# Designing a nanobody against a universal stress protein

The target is a nucleotide-binding universal stress protein of the UspA family, from Desulfovibrionaceae.

Target sequence, possibly one domain of the protein: MKILMALDPFGDSKKVLDEAVRQAKSLNAMLTILAVAETFRDTEHDYAGLSGANEALFTQVRRKADAVKLEAIKHGVPPTVIVEAGPSPAQNILDWAEEEDADLIVMGHREKKGLDRFLLGSVTAKVIAHAQCSVFVVR

Starting nanobody, numbered sequentially along the chain: DVQLQASGGGSVQAGGSLRLSCVASQNLDLFDAMGWYRQVPGSQRERVALIINDNINYAGSVEGRFTISRDNAKNSIYLQMNNLKPEDSAVYYCRATVFNNYWGQGTQVTVSS

Here is the predicted structure of the unmutated complex.
Amino acid sequence: MKILMALDPFGDSKKVLDEAVRQAKSLNAMLTILAVAETFRDTEHDYAGLSGANEALFTQVRRKADAVKLEAIKHGVPPTVIVEAGPSPAQNILDWAEEEDADLIVMGHREKKGLDRFLLGSVTAKVIAHAQCSVFVVR
Amino acid sequence: DVQLQASGGGSVQAGGSLRLSCVASQNLDLFDAMGWYRQVPGSQRERVALIINDNINYAGSVEGRFTISRDNAKNSIYLQMNNLKPEDSAVYYCRATVFNNYWGQGTQVTVSS
Repeated sequence: MKILMALDPFGDSKKVLDEAVRQAKSLNAMLTILAVAETFRDTEHDYAGLSGANEALFTQVRRKADAVKLEAIKHGVPPTVIVEAGPSPAQNILDWAEEEDADLIVMGHREKKGLDRFLLGSVTAKVIAHAQCSVFVVR
Repeated sequence: DVQLQASGGGSVQAGGSLRLSCVASQNLDLFDAMGWYRQVPGSQRERVALIINDNINYAGSVEGRFTISRDNAKNSIYLQMNNLKPEDSAVYYCRATVFNNYWGQGTQVTVSS
């Protein structure tokens, strides 16, 4: 049993983590935390490891992912963690869910400005539309 | 910058064994995930074996026959392939992930009947 938690590295992660931990305990499942840093498509070939502006972005996203990992450990669910760049975070999430044969994706409800309660974020909407496994959307 | 160099491919008869090697230009502890993929011309690249942190995942078609391992001192990951079948013939690519995805250049494996 495998759970993939999609972490928004720039949003509030508490509710998503709490649910991912609850599901992992209930299902006796392995937990992977995937943090995707959205990048522009034309810059993929310009990334050279950890240099320049990408180094700052990576450091920020890694710091957040590591903090969330520590919280999961405190709750007794030691996760694996992946930090990845991509021009389409939904595609990164879908690809890793397939790569790990994930049984469940846990992710947040990303609100749009103006109509927060009724609009699903574009990443979450794409994941729901294309996932081959169940998706748990946390409000 | 991360560079991956794959090697160890070749031709072998069915039932034979090969060991693939992938040398990284960086310490393996840098990577969140490392593994092997394979591709037959005209098909999508498929997962063979992954190490995610300390957890190992195999494709169902290779489980029990292939073993992925790592040697941090040599910055290398390996794929030991036993009991090879003709359907294992492909170009094998190593992959490493830390923020970006890095791919080796590929090494050809050919298994004859």

All structures and binding outcomes here were predicted by computer, and none was measured.

## CDR2 and CDR3 along the target's strands

The first mutant was N53L, in CDR2. The binder's Asn53 rested against the target's Thr80 and hydrogen-bonded to the backbone of Val81. With leucine there, binding was predicted to weaken sharply, and the starting design remained the incumbent. The mutant had no reliable placement on the target. Leucine is close to asparagine in size but has no polar group, so it probably left a backbone group on that strand without a partner.

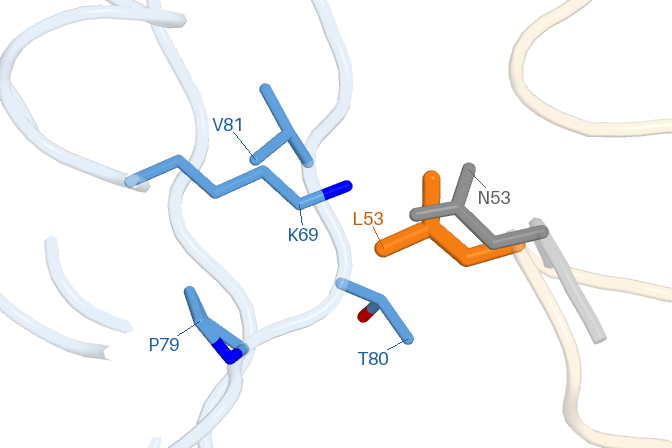
N53L laid onto the earlier pose near Thr80 and Val81, with the old side chain in gray, the new one in orange and target residues in blue. Throughout, dashed lines are the polar contacts of just the one model drawn; a bond that most other predictions lack is treated as absent in the text.

N100D changed a CDR3 asparagine that only brushed the target's Tyr47 and Ala85. Engineered into the incumbent, it loosened predicted binding greatly and left the binding mode uncertain. Asparagine and aspartate have nearly the same shape, which points to the charge, perhaps unwelcome so near the target's acidic Glu44 and Glu84.

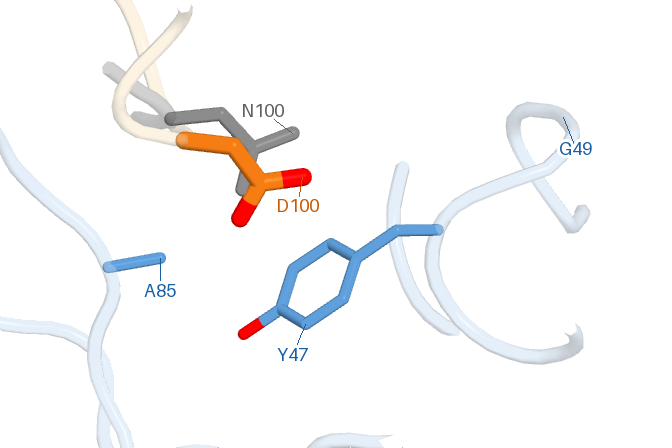
N100D beside the target's Tyr47, Gly49 and Ala85.

R95E reversed a charge in CDR3, where Arg95 formed a salt bridge with the target's Glu84 and lay against Trp96. Once it was made, the modelled interaction was badly undermined. No dependable complex emerged, but a glutamate here would face Glu84 with Glu99 nearby, making repulsion a likely cause.

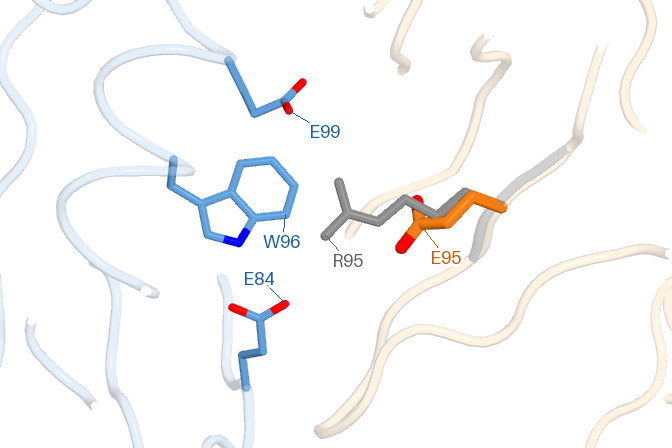
R95E overlaid on the earlier pose, with the target's Glu84, Trp96 and Glu99.

N100L returned to the asparagine that grazed the target's Tyr47 and Ala85. The predicted verdict was a gain, and this mutant became the incumbent. Leu100 made only faint contact with the target's Glu44 and Ala85, too little to explain the improvement. Taken with the aspartate result, it suggested that this spot suits a nonpolar side chain, which is easier to shield from water.

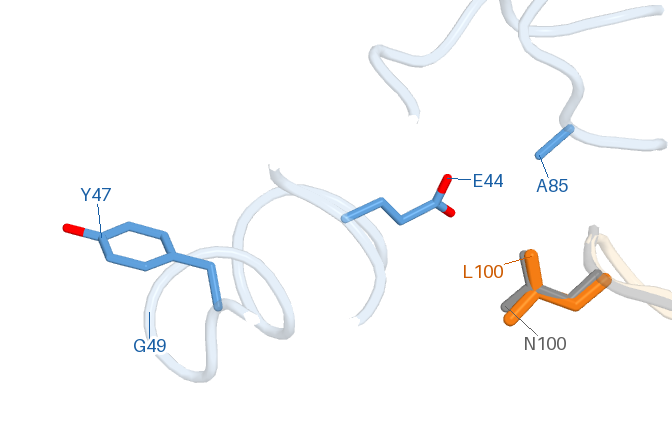
N100L with the target's Glu44, Tyr47, Gly49 and Ala85.

## Around the target's Trp96 and Lys2

A33G removed a methyl group in CDR1 that sat against the target's Trp96. When it was applied to the Leu100 incumbent, computed binding fell steeply, and no trustworthy arrangement of the chains was found. Even a methyl can fill a useful space beside an aromatic ring. Glycine may also have made the end of CDR1 too flexible.

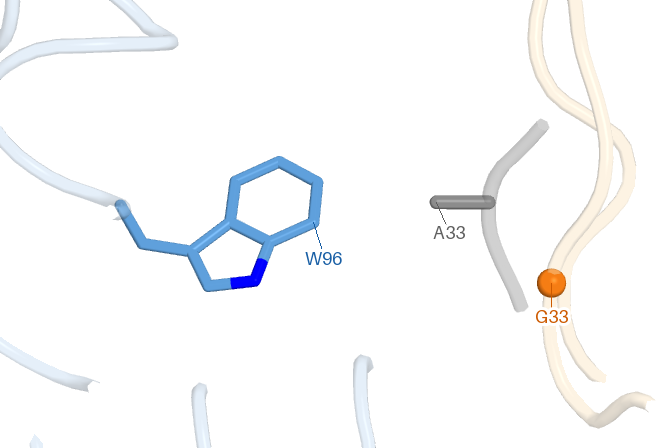
A33G next to the target's Trp96.

N57P replaced the CDR2 asparagine that hydrogen-bonded to the target's Lys2. The mutation was predicted to loosen binding severely, with no convincing pose to inspect. Proline's side chain cannot accept that hydrogen bond, and its ring restricts the backbone, so the cause could have been a lost contact, a distorted CDR2 or both.

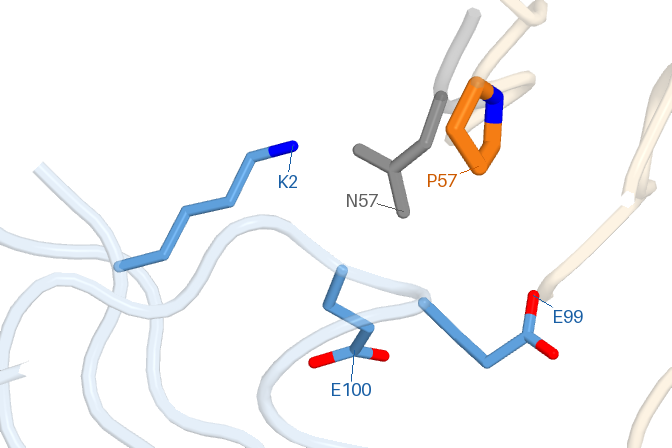
N57P near the target's Lys2, Glu99 and Glu100.

T97E altered a CDR3 threonine nestled against the target's Glu84 and Trp96. With this change, the expected interaction was far weaker, and the binder's position could not be settled. Glutamate probably brought both too much length and a repulsive charge into the small space next to Glu84.

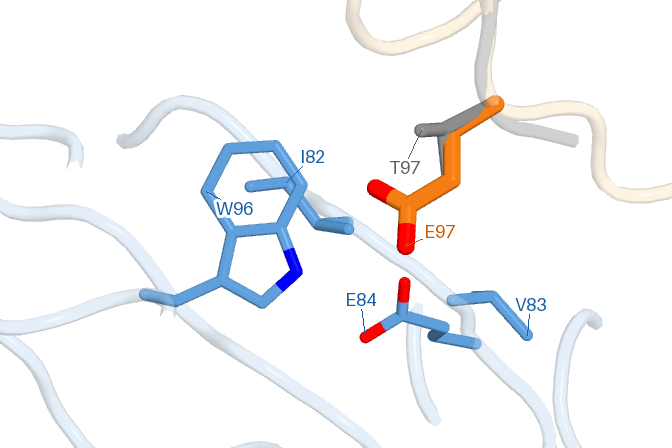
T97E superimposed on the earlier pose, among the target's Ile82, Val83, Glu84 and Trp96.

N101H swapped out the CDR3 asparagine that hydrogen-bonded to the target's Glu84. The computed verdict was roughly neutral, so the incumbent kept Asn101. Histidine made the same hydrogen bond, suggesting that another donor can serve here. Elsewhere, the binder's Arg95 lost its salt bridge to Glu84 and its contact with Trp96, and Thr97 eased away from Glu84, all at little apparent cost.

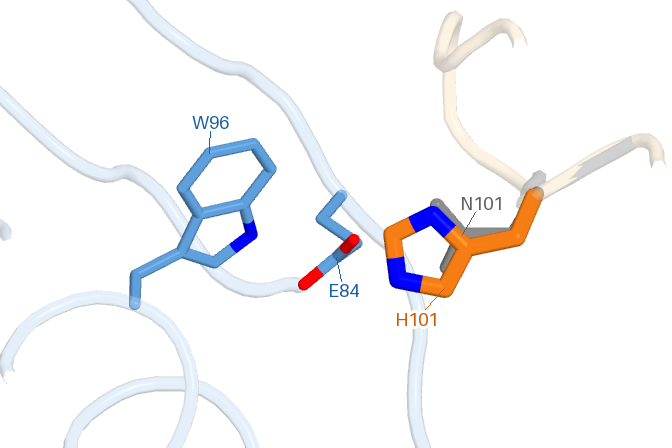
N101H with the target's Glu84 and Trp96.

## CDR1 and CDR2 beside the target's Ile82

D32W replaced a well-connected CDR1 residue. Asp32 formed a salt bridge with the target's Arg62, leaned on Ile82 and hydrogen-bonded to the backbone of Val83. With tryptophan in its place, binding was expected to weaken drastically, and no credible complex was obtained. The large, neutral ring probably both crowded the site and removed the charge that complemented Arg62.

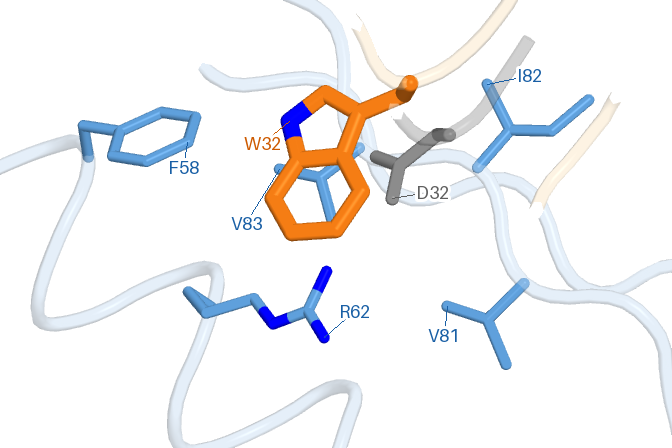
D32W amid the target's Phe58, Arg62, Val81, Ile82 and Val83.

I52S shortened a CDR2 isoleucine that lay against the target's Ile82 and Trp96. Introduced into the incumbent, it weakened predicted binding and was not kept. Serine only skimmed the target's Thr80, Ile82 and Glu100. The neighbouring Asn53 traded its hydrogen bond to the Val81 backbone for one to Thr80, no longer nestling against that residue, and Arg95 left Trp96. New contact between the binder's Leu100 and the target's Tyr47 did not compensate. Isoleucine's hydrophobic bulk likely covers the Ile82 and Trp96 surface while holding its neighbours in place.

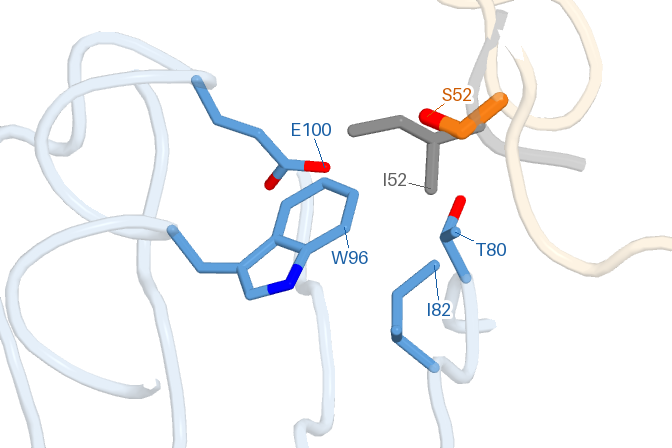
I52S facing the target's Thr80, Ile82, Trp96 and Glu100.

## The CDR3 tip and the target's Phe58

V98F enlarged a CDR3 valine that touched the target's Phe58. Once it was made, the predicted interaction was strengthened, and the mutant carrying V98F/N100L became the incumbent. Phe98 kept the contact with Phe58 and also reached the target's Leu50, while the binder's Phe99 settled against Val83. The larger ring probably buried more of a hydrophobic patch that valine had only partly covered.

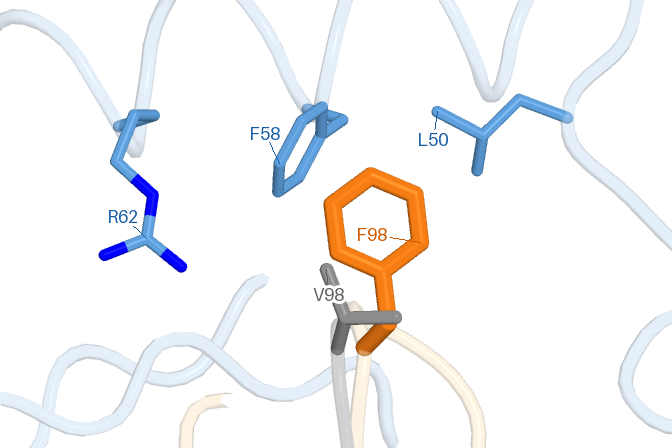
V98F with the target's Leu50, Phe58 and Arg62.

F99G stripped away the ring next door. Phe99 touched the target's Ala37, Leu50, Asn54, Leu57, Phe58, Val83, Glu84 and Ala85, and its backbone hydrogen-bonded to the backbones of Val83 and Ala85. The modelled verdict was about neutral, and the incumbent kept Phe99.

Of those contacts, glycine retained only the backbone bond to Ala85. The binder's Phe98 also lost Phe58, and Arg95 lost its salt bridge. In exchange, the binder's Ile52, Asn55 and Leu100 gained contact with the target's Glu100, Thr80 and Ala85, respectively. These shifts hardly explain why so much packing could go, and they show that a residue's many contacts need not make it indispensable.

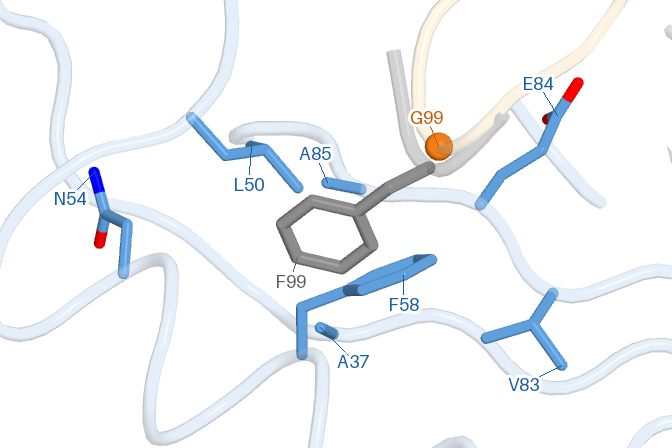
F99G among the target's Ala37, Leu50, Asn54, Phe58, Val83, Glu84 and Ala85.

## The CDR3 base and the target's Tyr47 loop

Y102K changed a tyrosine at the end of CDR3 that lightly touched the target's Ala48 and Gly49. When lysine was put there, predicted binding dropped heavily and the pose became unreliable. Such faint contacts do not account for so large an effect. The tyrosine may instead support the shape of CDR3.

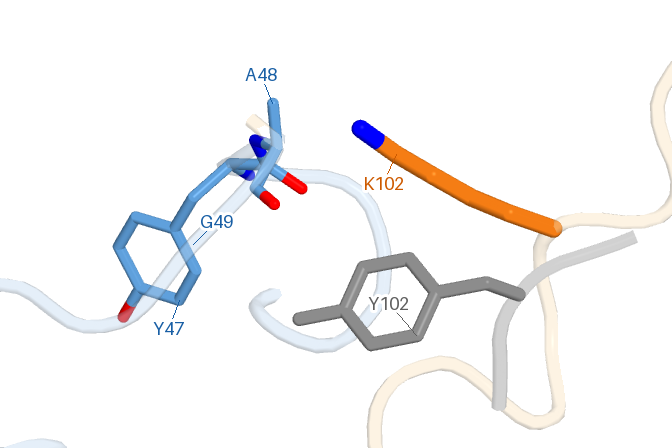
Y102K placed on the earlier pose, near the target's Tyr47, Ala48 and Gly49.

Y102R tried arginine in place of the same tyrosine at the edge of Ala48 and Gly49. Built into the incumbent, it too loosened computed binding greatly, again without a well-defined complex. Both replacements removed a ring and added a positive charge, so either change could have been responsible.

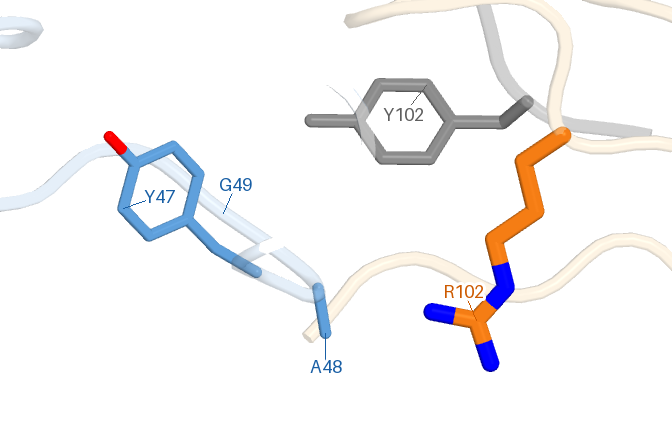
Y102R set onto the earlier pose beside the target's Tyr47, Ala48 and Gly49.

## The target's Glu84 and Arg62

R95W put an aromatic ring in place of the arginine that paired with the target's Glu84 and rested on Trp96. After this change, the predicted interaction was severely undermined, and the binder found no convincing position. Tryptophan is uncharged, broad and rigid, probably a poor match for a site between acidic residues and another tryptophan.

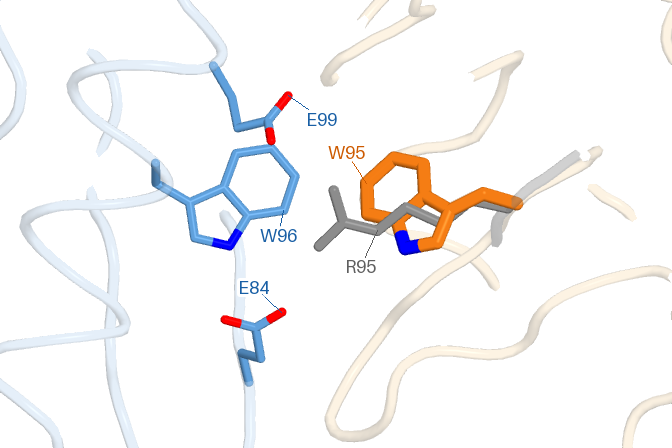
R95W mapped onto the earlier pose, with the target's Glu84, Trp96 and Glu99.

R95K offered lysine for the same arginine, the partner of Glu84 and Trp96. The predicted verdict was little change, so Arg95 stayed. Lysine made no salt bridge and only grazed Trp96. Since glutamate and tryptophan had both fared badly, the position seems to need a flexible, positive side chain near this acidic surface more than one particular salt bridge.

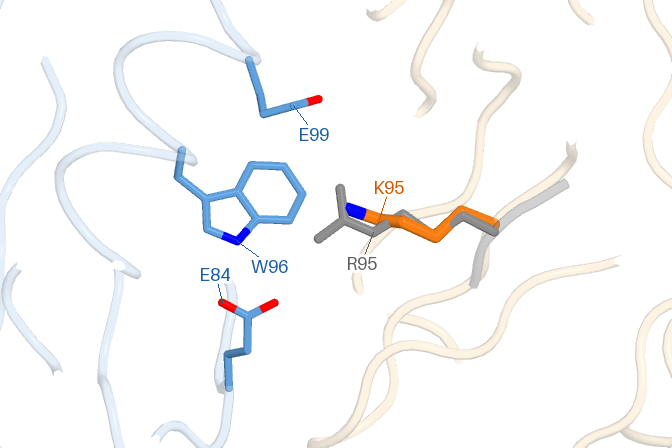
R95K near the target's Glu84, Trp96 and Glu99.

D32S put a small polar residue in place of the aspartate that engaged the target's Arg62, Ile82 and Val83 backbone. With serine there, binding was expected to weaken greatly. Ser32 still touched Ile82, but the salt bridge to Arg62 became an ordinary hydrogen bond, and the bond to Val83 disappeared. With both a smaller and a larger residue faring poorly, the carboxylate itself probably matters, linking the arginine and the strand at once.

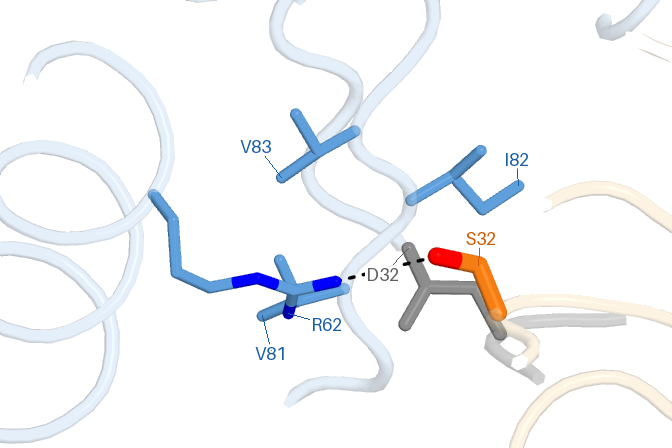
D32S with the target's Arg62, Val81, Ile82 and Val83.

T97W enlarged the CDR3 threonine, which in this incumbent only brushed the target's Ile82, Val83, Glu84 and Trp96. Added to the incumbent, it loosened modelled binding considerably. Trp97 did press against Glu84 and Trp96, and it hydrogen-bonded to Glu84. However, the binder's Leu50 lost the target's Trp96, Ile52 lost Ile82, and Asn53 lost its bond to the Val81 backbone. The ring seems to have pried CDR2 away, which, like the glutamate result, suggests little spare room here.

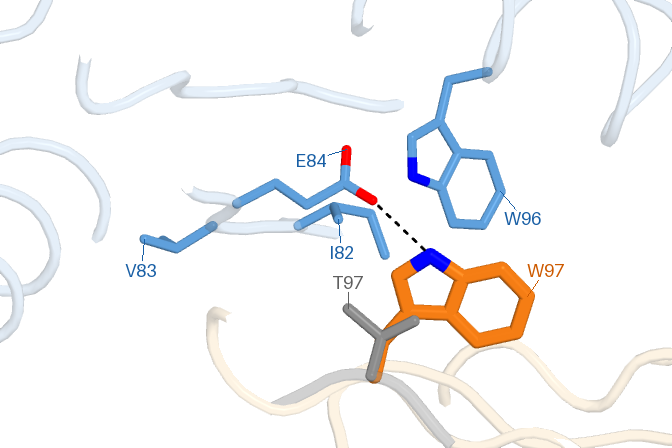
T97W against the target's Ile82, Val83, Glu84 and Trp96.

## The resulting design

The best design carried V98F/N100L. It was predicted to bind far better than the starting nanobody, with moderate confidence in the modelled interface. In that model, Leu100 rested against the target's Tyr47.

Final sequence: DVQLQASGGGSVQAGGSLRLSCVASQNLDLFDAMGWYRQVPGSQRERVALIINDNINYAGSVEGRFTISRDNAKNSIYLQMNNLKPEDSAVYYCRATFFLNYWGQGTQVTVSS

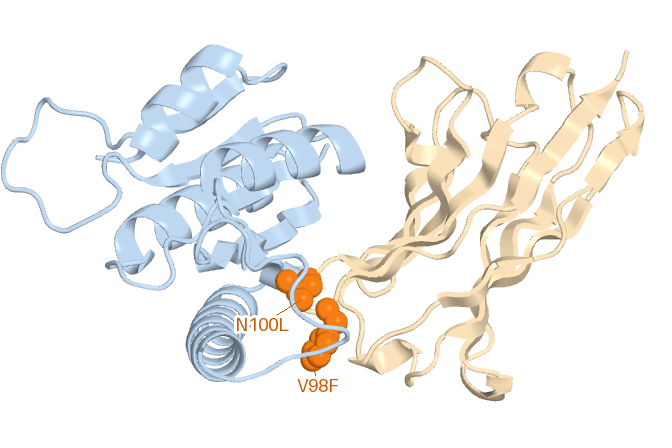
The whole final complex, with the target in pale blue, the binder in pale orange and the side chains that differ from the start as orange spheres.

## What this target wants from a binder

The predictions favor a binder that follows the target's strand from Thr80 to Ala85 and covers the hydrophobic surfaces beside it. On the binder, that means aspartate at 32 for the target's Arg62 and Val83 backbone, asparagine at 53 for the Val81 backbone, and asparagine at 57 for Lys2. Alanine at 33 and a bulky hydrophobe such as isoleucine at 52 suit the target's Trp96. Near the target's Glu84, they favor arginine or lysine at binder position 95, a small residue at 97 and a hydrogen-bond donor at 101. The framework's Tyr37 and Arg47 also engaged the target around Glu99, but were never varied.

The predicted gains came from more hydrophobic side chains at the CDR3 tip: phenylalanine at 98, reaching the target's Leu50 and Phe58, and leucine at 100. The ring of the binder's Phe99 mattered less than its contacts implied, whereas Tyr102 mattered more.

The predictions argue against acidic residues at binder positions 95, 97 and 100, tryptophan at 32, 95 and 97, and basic residues at 102. They also disfavor proline at 57, leucine at 53, and trimming the side chains at 32, 33 or 52.